The target is the putative methyltransferase YcgJ.

Target sequence: MQQPALVAQQFGNTASAYLTSAVHAQGADLTALRDIAANLTGSSKRPVVLDLGCGAGHASFAVAPVAQSVTAFDLAPEMLAVVAGAAQERGLERIVTQQGNVANLPFADASFCMVMTRFSAHHWFDVPAALQEVKRVLKPGGVLVVIDITAPESPLHDTTLQAVELLRDGSHVRDYRASEWLRMLAEAGFAGERVDGWKLDMQFDEWTARMRTPAERVTAIRSLLRGAPQETRDYFAVREEETFTIDSTMFRACLKQ

Starting nanobody binder, numbered sequentially along the chain: QVQLQESGGGLVQAGGSLRLSCAASGNLSYVFMMGWYRQAPGKEREFVAGIFWNGSTLYADSVKGRFTISRDNAKNTVYLQMNSLKPEDTAVYYCAVFFDYGSGYDSGTFYWGQGTQVTVSS

The predicted pose of the binder on its target:
């Protein structure tokens, strides 16, 4: 995509491309988040929601129309200005931002009807500690929803995915397998289940460019994918080093009574 | 790849003005916001002002009414007009561009300038 012709149509056409991008079309996972929030309190009350590791705020934006309030929480204070501006642009008044660490939440016990986290947990250093804080801040009957990239259960494919992700993005910690998520949820006292999943299609050049992956690391990723066993190339649908797929998974978890 | 060229920092007396510029070049597809952050000695980097893809603006409370962000789309350049400067405005000012690639997996990233020093003497 990012071709010389696009470069010639700088900043003004960037706004047009953003408006027409499929990124505003709302993914199936965002629709599922909104549906869970809308039905959580028996439709008589709007839930109080925490978006944990909110990034650019897309989960918060999707849920805000059906929530009493959404707290968009992120460690990176620079992201919160982006979220505030996006909320303003979208007319979403029920979103507040809060900076902090997922392992030490600045909220009272039993404050939220719903906690959601989307494409964030693979950056967390201590998922068990974060889950204990989620347990603390959830109201009785509250729900945790996790959406993240998940590794295949095969160690061969798992290892390949982690290496590629870390080379691409130095802040990567781990794409956990679905079995690892379910175990961590259970150990934290949740009854968790996998409720949905999706294949994500990646364009290699765009995917590495988005993270500003250094050239030597891009070369290393290409070398790993080119030299991977055929079964691994088949699993990730690697096509001539142009495209590949990875998995995302949605988990829903309630506290065990 | 995106490149950011900052200019306009310097030393100024309290009550004075400065104008910062940041020219962006390279692939600017999916730019959601261009703006300014600052970091004073011993403090965390903080938001100052941003201009969004649709032309709307956002300001930190500490600078509202004194600072104005603007954009020249033909030059891909963002300006920060800083008036009525105070000693507490002393910081390294960073140009930032935030790309939002959508609601997917790796939804966004920042590109940062090298920073330019602004010093406000009392």
């Amino acid at each position: 995509m990012q071709q010389p012709a696009l470069v010639a149509q700088q900043f003004g056409n960037t706004a047009s491309a953003y408006l027409t991008s499929a990124v505003h079309a709302q993914g199936a996972d965002l629709t599922a988040l909104r549906d869970i929030a809308a039905n959580l309190t028996g439709s008589s009350k709007r839930p109080v929601v925490l978006d944990l590791g909110c990034g650019a705020g897309h989960a918060s934006f999707a849920v805000a129309p059906v929530a009493q309030s959404v707290t968009a929480f992120d460690l990176a204070p620079e992201m919160l200005a982006v979220v505030a501006g996006a909320a303003q642009e979208r007319g979403l008044e029920r979103i507040v931002t809060q900076q902090g660490n997922v392992a030490n939440l600045p909220f009272a016990d039993a404050s939220f009807c719903m906690v959601m986290t989307r494409f964030s947990a693979h950056h967390w250093f201590d998922v068990p500690a974060a889950l204990q804080e989620v347990k603390r801040v959830l109201k009785p009957g509250g729900v945790l929803v996790v959406i993240d990239i998940t590794a295949p259960e095969s160690p061969l494919h798992d290892t390949t995915l982690q290496a590629v992700e870390l080379l691409r993005d130095g802040s990567h910690v781990r794409d956990y397998r679905a079995s690892e998520w379910l175990r961590m949820l259970a150990e934290a006292g949740f009854a968790g289940e996998r409720v949905d999943g999706w294949k994500l299609d990646m364009q290699f050049d765009e995917w590495t460019a988005r993270m500003r992956t250094p050239a030597e690391r891009v070369t290393a990723i290409r070398s790993l994918l080119r030299g991977a066993p055929q079964e691994t190339r088949d699993y990730f649908a690697v096509r001539e080093e142009e495209t590949f797929t990875i998995d995302s998974t949605m988990f829903r978890a309630c506290l065990k009574q | 790849q995106v490149q950011l060229q900052e200019s306009g920092g310097g030393l100024v007396q309290a009550g004075g003005s400065l104008r910062l510029s940041c020219a962006a070049s390279g692939n600017l597809s999916y730019v959601f916001m261009m703006g300014w952050y600052r970091q004073a000695p011993g403090k965390e980097r903080e938001f100052v002002a941003g201009i969004f893809w649709n032309g709307s603006t956002l300001y930190a409370d500490s600078v509202k009414g004194r600072f104005t962000i603007s954009r020249d789309n033909a030059k891909n350049t963002v300006y920060l007009q800083m008036n009525s400067l105070k000693p507490e405005d002393t910081a390294v000012y960073y140009c930032a561009v935030f790309f939002d690639y959508g609601s997917g997996y790796d939804s966004g990233t920042f590109y940062w300038g090298q920073g330019t020093q602004v010093t406000v003497s009392s």

All structures and binding outcomes here are computed predictions, with no affinity measurements behind them.

Trial 1. What does Y30W, in the binder's CDR1, do to the starting design, our first baseline?

Prediction: Affinity falls. Tyrosine and tryptophan both rest against target S21, so the larger ring finds no new partner. Its bulk may be awkward here, but the contacts alone do not explain the loss. The baseline stays.

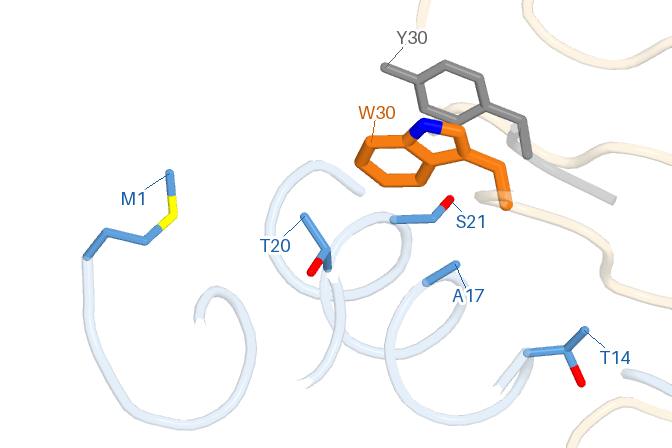
Close-up of Y30W near target T14, A17 and S21, with the old side chain gray, the new one orange and target residues blue. These views use one predicted model apiece and draw its polar contacts as dashes; some don't hold up in repeat predictions, and the text doesn't count them.

Trial 2. How does S29T, one position earlier in CDR1, compare with the baseline?

Prediction: The two come out about level. Serine only grazes target T14, and threonine only grazes target A17. An extra methyl group probably matters little at such a peripheral position. The replacement is not kept.

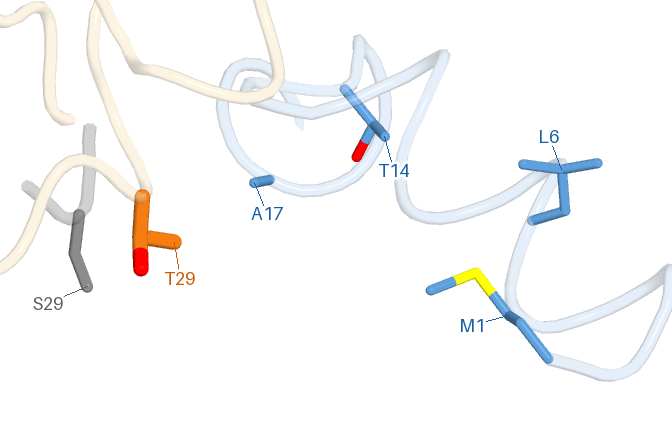
Close-up of S29T with target L6, T14 and A17.

Trial 3. What happens with Y105W in CDR3?

Prediction: The replacement is expected to hurt. Tyrosine sits among target F119, H122, I149, E165, M202 and I246 and hydrogen-bonds to E165. Tryptophan keeps F119 and M202 and reaches L200 and W207, but gives up the rest, including the hydrogen bond. Binder D106 also stops resting against target R168. This largely hydrophobic pocket seems to suit tyrosine's size and hydroxyl group better, and Y105 stays.

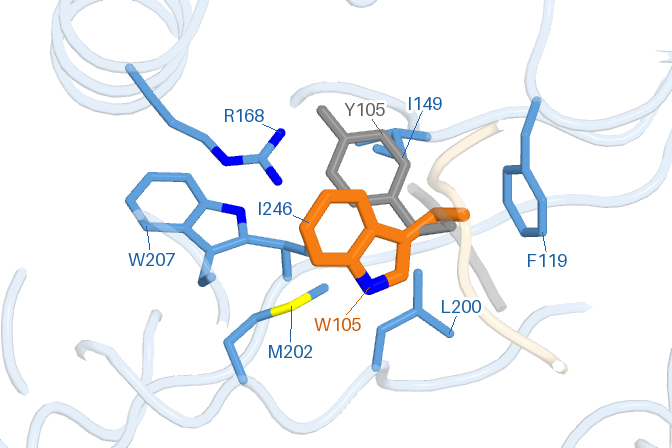
Close-up of Y105W with target F119, I149, L200, M202 and W207.

Trial 4. How does Y30I, an aliphatic replacement in CDR1, fare?

Prediction: Affinity is essentially unchanged. Isoleucine lies against target A17 instead of S21. Elsewhere, binder S107 meets target G55, while binder D106 loses its close fit against target R168. Taken with Y30W, this suggests that position 30 needs no aromatic ring and accepts a smaller side chain more readily than a larger one. The baseline keeps Y30.

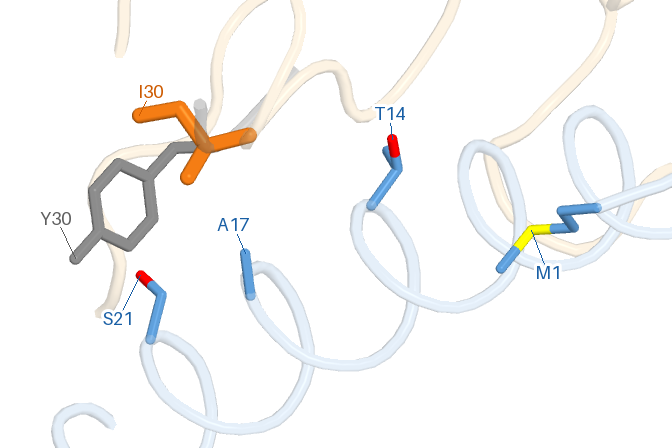
Close-up of Y30I with target T14, A17 and S21.

Trial 5. What follows from F98Q, near the start of CDR3?

Prediction: It strongly destabilizes the complex. Phenylalanine covers a nonpolar patch made of target A56, M79 and V82. With glutamine, the binder adopts a different pose, and the new side chain merely brushes target L19, E206 and R210. A polar amide is probably a poor substitute for a ring that anchors the binder on this patch. F98 is retained.

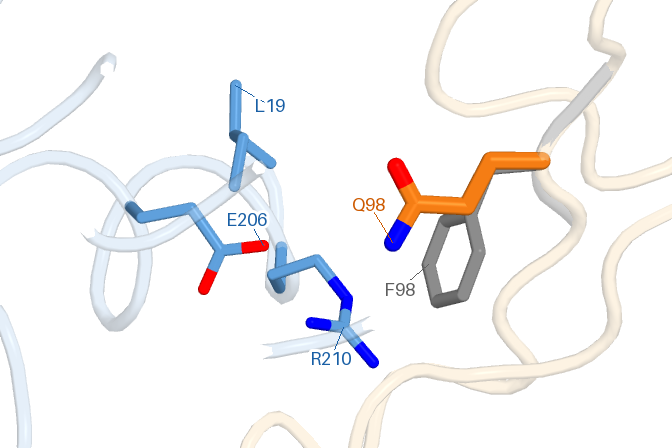
Close-up of F98Q with target L19, E206 and R210, the old binder laid onto the new pose.

Trial 6. What does F99K, the next position along CDR3, do?

Prediction: Affinity rises. Neither phenylalanine nor lysine holds a lasting contact with the target. Further along the loop, binder Y105 gains target W207 and loses H122, and binder D106 no longer lies snugly against target R168. The effect may be indirect, perhaps through the shape of the loop, but the contacts do not settle it. F99K joins the baseline.

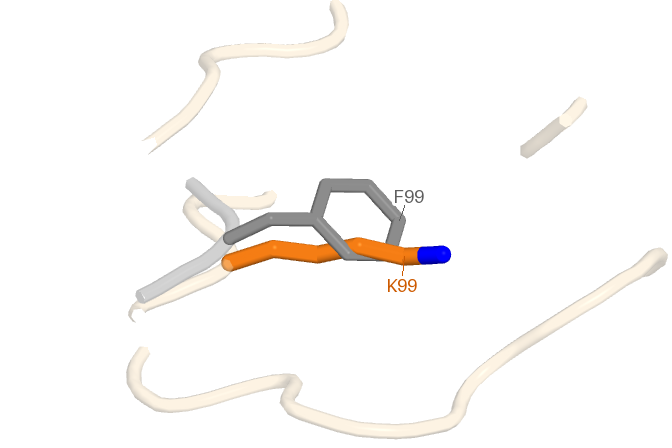
Close-up of F99K, with no target residue near enough to be drawn.

Trial 7. How does D100V in CDR3 compare with the F99K baseline?

Prediction: It comes out far behind. Aspartate hydrogen-bonds to target Y18 and H58 and also leans on Y18. Valine's side chain cannot form such bonds, and it ends up against target R210 with the binder in another pose. The carboxylate likely helps fix the loop in place, and D100 stays.

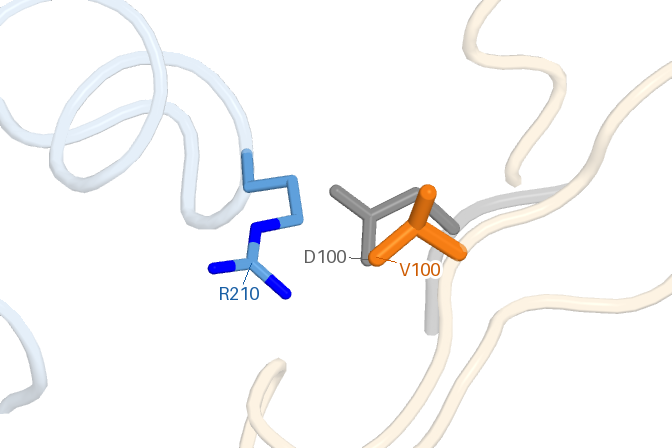
Close-up of D100V with target R210, the old binder laid onto the new pose.

Trial 8. What is the effect of N54G in CDR2?

Prediction: The replacement stabilizes the complex. Asparagine makes only glancing contact with target V7 and E89, whereas glycine hydrogen-bonds to E89 through its backbone. With no side chain and more conformational freedom, glycine may let the loop present its backbone to the glutamate. The baseline becomes F99K+N54G.

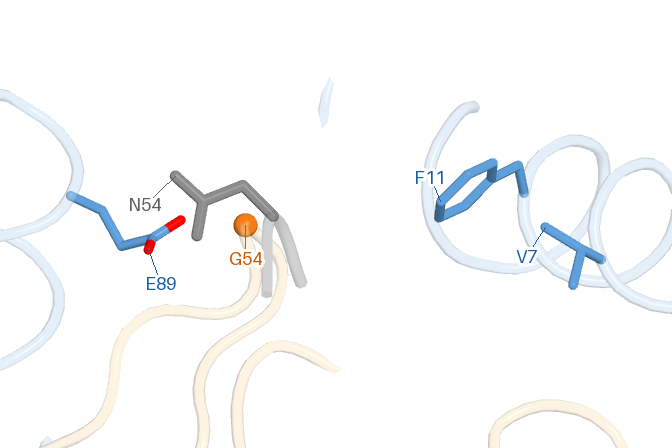
Close-up of N54G with target V7, F11 and E89.

Trial 9. Does S103L in CDR3 change anything?

Prediction: It is expected neither to help nor to hurt much. Serine touches target A25 and H58, while leucine touches Q26, L30 and H58. Both form a backbone hydrogen bond to target R118, which may be why either side chain serves. Binder W53 also loses contact with target L19. The replacement is not carried forward.

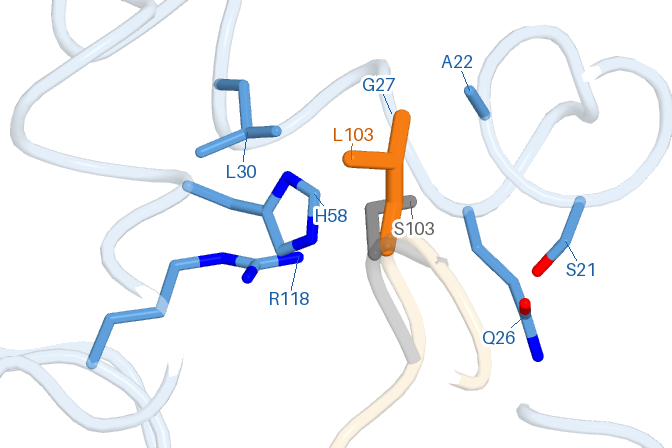
Close-up of S103L with target Q26, L30, H58 and R118.

Trial 10. What about V31L in CDR1?

Prediction: Affinity holds roughly steady. In this baseline, valine only skims target T14, and leucine has no consistent partner, so the side chain probably contributes little. Binder F110 loses its backbone hydrogen bond to target R212 without an evident cost. V31 remains.

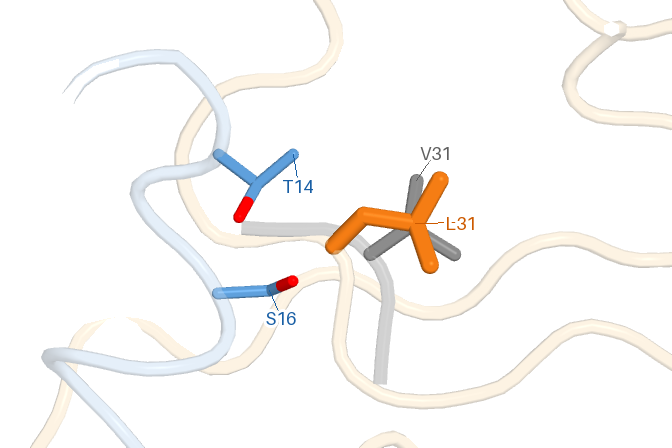
Close-up of V31L with target T14 and S16.

Trial 11. How does the binder respond to W53M in CDR2?

Prediction: It finishes about even with the baseline. Tryptophan lies across target A15, Y18 and L19, while methionine keeps Y18 and reaches F11. Binder S56 gains contact with target E89, and binder Y105 loses target F119. A flexible hydrophobic side chain seems able to stand in for the ring on this helical surface. The baseline is unchanged.

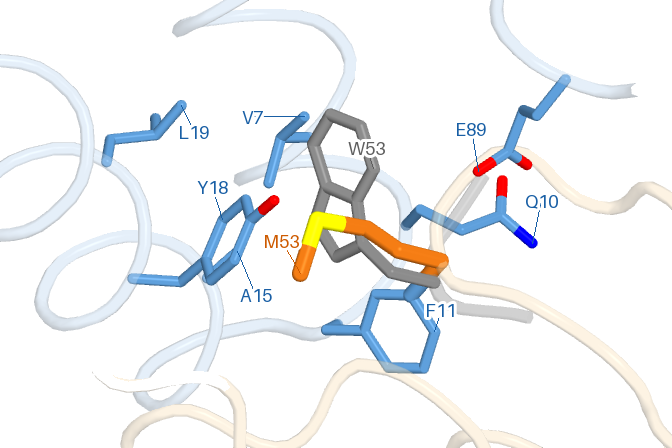
Close-up of W53M with target F11, A15, Y18 and L19.

Trial 12. What does S29F do in CDR1?

Prediction: It is expected to hurt badly. Serine has no persistent target contact in the baseline, and with phenylalanine the binder cannot be placed reliably on the target, leaving no new contacts to interpret. Since threonine is tolerated in trial 2, the large ring may crowd the interface or disturb CDR1, though this is only an inference. S29 stays.

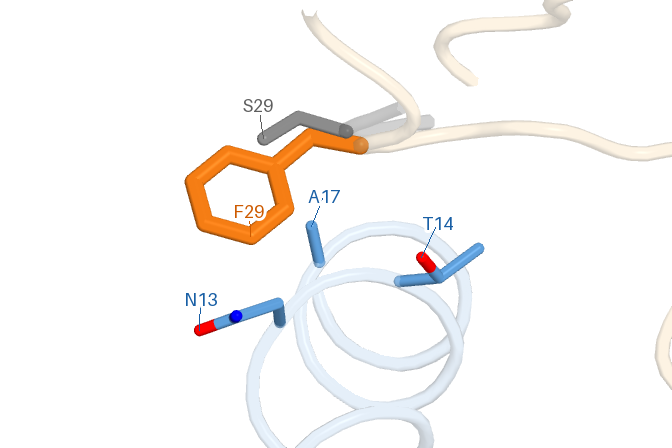
Close-up of S29F with target N13, T14 and A17, the variant laid onto the earlier design's pose.

Trial 13. Where does Y111N, at the end of CDR3, leave the design?

Prediction: Affinity stays much the same. Tyrosine rests against target R212, which asparagine hardly reaches, and binder T109 loses its hydrogen bond to the backbone of target R210. Aromatic rings often pair well with arginine, but this pairing appears dispensable. The replacement is not adopted.

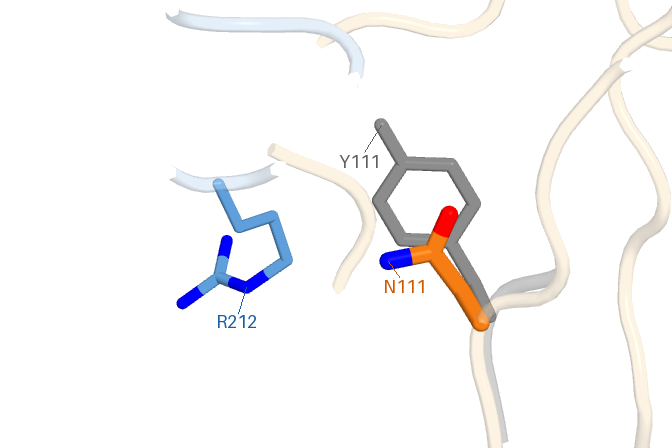
Close-up of Y111N with target R212.

Trial 14. What results from S107I in CDR3?

Prediction: Affinity falls sharply. Serine nestles against G55 in a target loop. Isoleucine contacts target M79 instead, the binder shifts, and binder S103 loses its contact with target H58. A close approach to glycine probably leaves too little room for a bulky, branched side chain. S107 is kept.

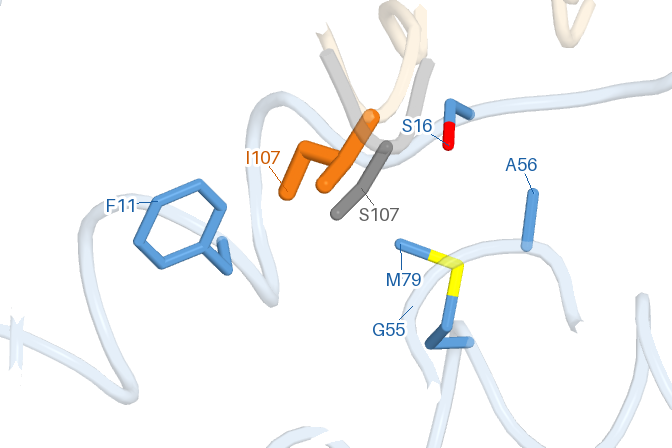
Close-up of S107I with target G55, A56 and M79.

Trial 15. How does F98L, an aliphatic replacement in CDR3, perform?

Prediction: It comes out far behind. Leucine keeps target M79 and V82 but loses A56, and the binder moves. Binder F52, S56 and L58 pick up target A86, E89 and G85, respectively, while L58 leaves target A84. The backbone hydrogen bonds from binder G54 to target E89 and from binder T57 to target Q88 disappear. Together with F98Q, this suggests that the patch needs phenylalanine's size and flat shape as well as its hydrophobicity. The baseline stands.

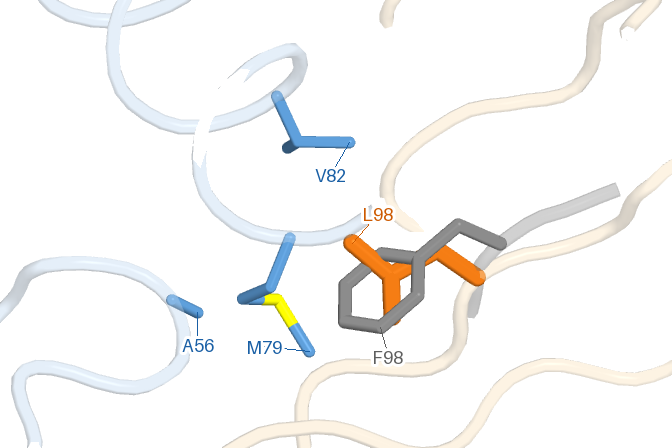
Close-up of F98L with target A56, M79 and V82.

The best design overall is F99K+N54G, which comes out far ahead of the start in the prediction and has a confidently modelled interface.

Final sequence: QVQLQESGGGLVQAGGSLRLSCAASGNLSYVFMMGWYRQAPGKEREFVAGIFWGGSTLYADSVKGRFTISRDNAKNTVYLQMNSLKPEDTAVYYCAVFKDYGSGYDSGTFYWGQGTQVTVSS

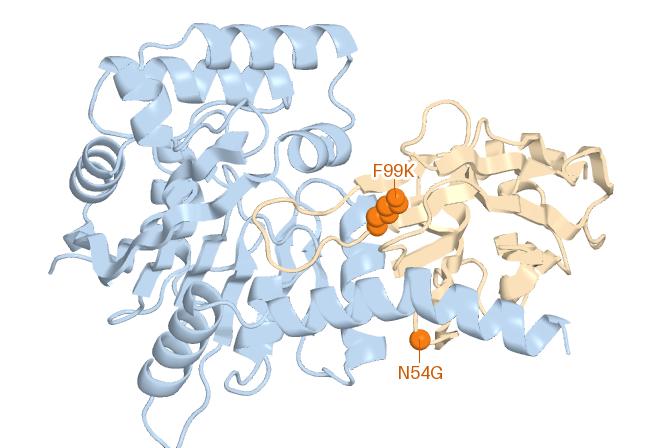
The whole final complex, with the target pale blue, the binder pale orange and the side chains that differ from the start as orange spheres.

What does YcgJ want from a binder? The predictions favor a CDR3 with phenylalanine at 98 over target A56, M79 and V82, and aspartate at 100 against target Y18 and H58. They favor tyrosine at 105, in the pocket lined by target F119, I149, M202, W207 and I246, and a small residue such as serine at 107 beside target G55. Lysine is preferred to phenylalanine at 99, for reasons that remain unclear. In CDR2, glycine at 54 is favored, with its backbone bonding to target E89.

Other modelled contacts support the interface, though no trial replaces these residues. Binder F32, M33 and F110 gather around target V82, binder Y37 and W112 meet target E78, and binder D106 forms salt bridges with target R168 and R210.

The binder tolerates threonine at 29, isoleucine at 30, leucine at 31 or 103, methionine at 53 and asparagine at 111, each tried singly and without a predicted gain. The predictions argue most strongly against glutamine or leucine at 98, valine at 100, isoleucine at 107 and phenylalanine at 29, and they also disfavor tryptophan at 30 or 105.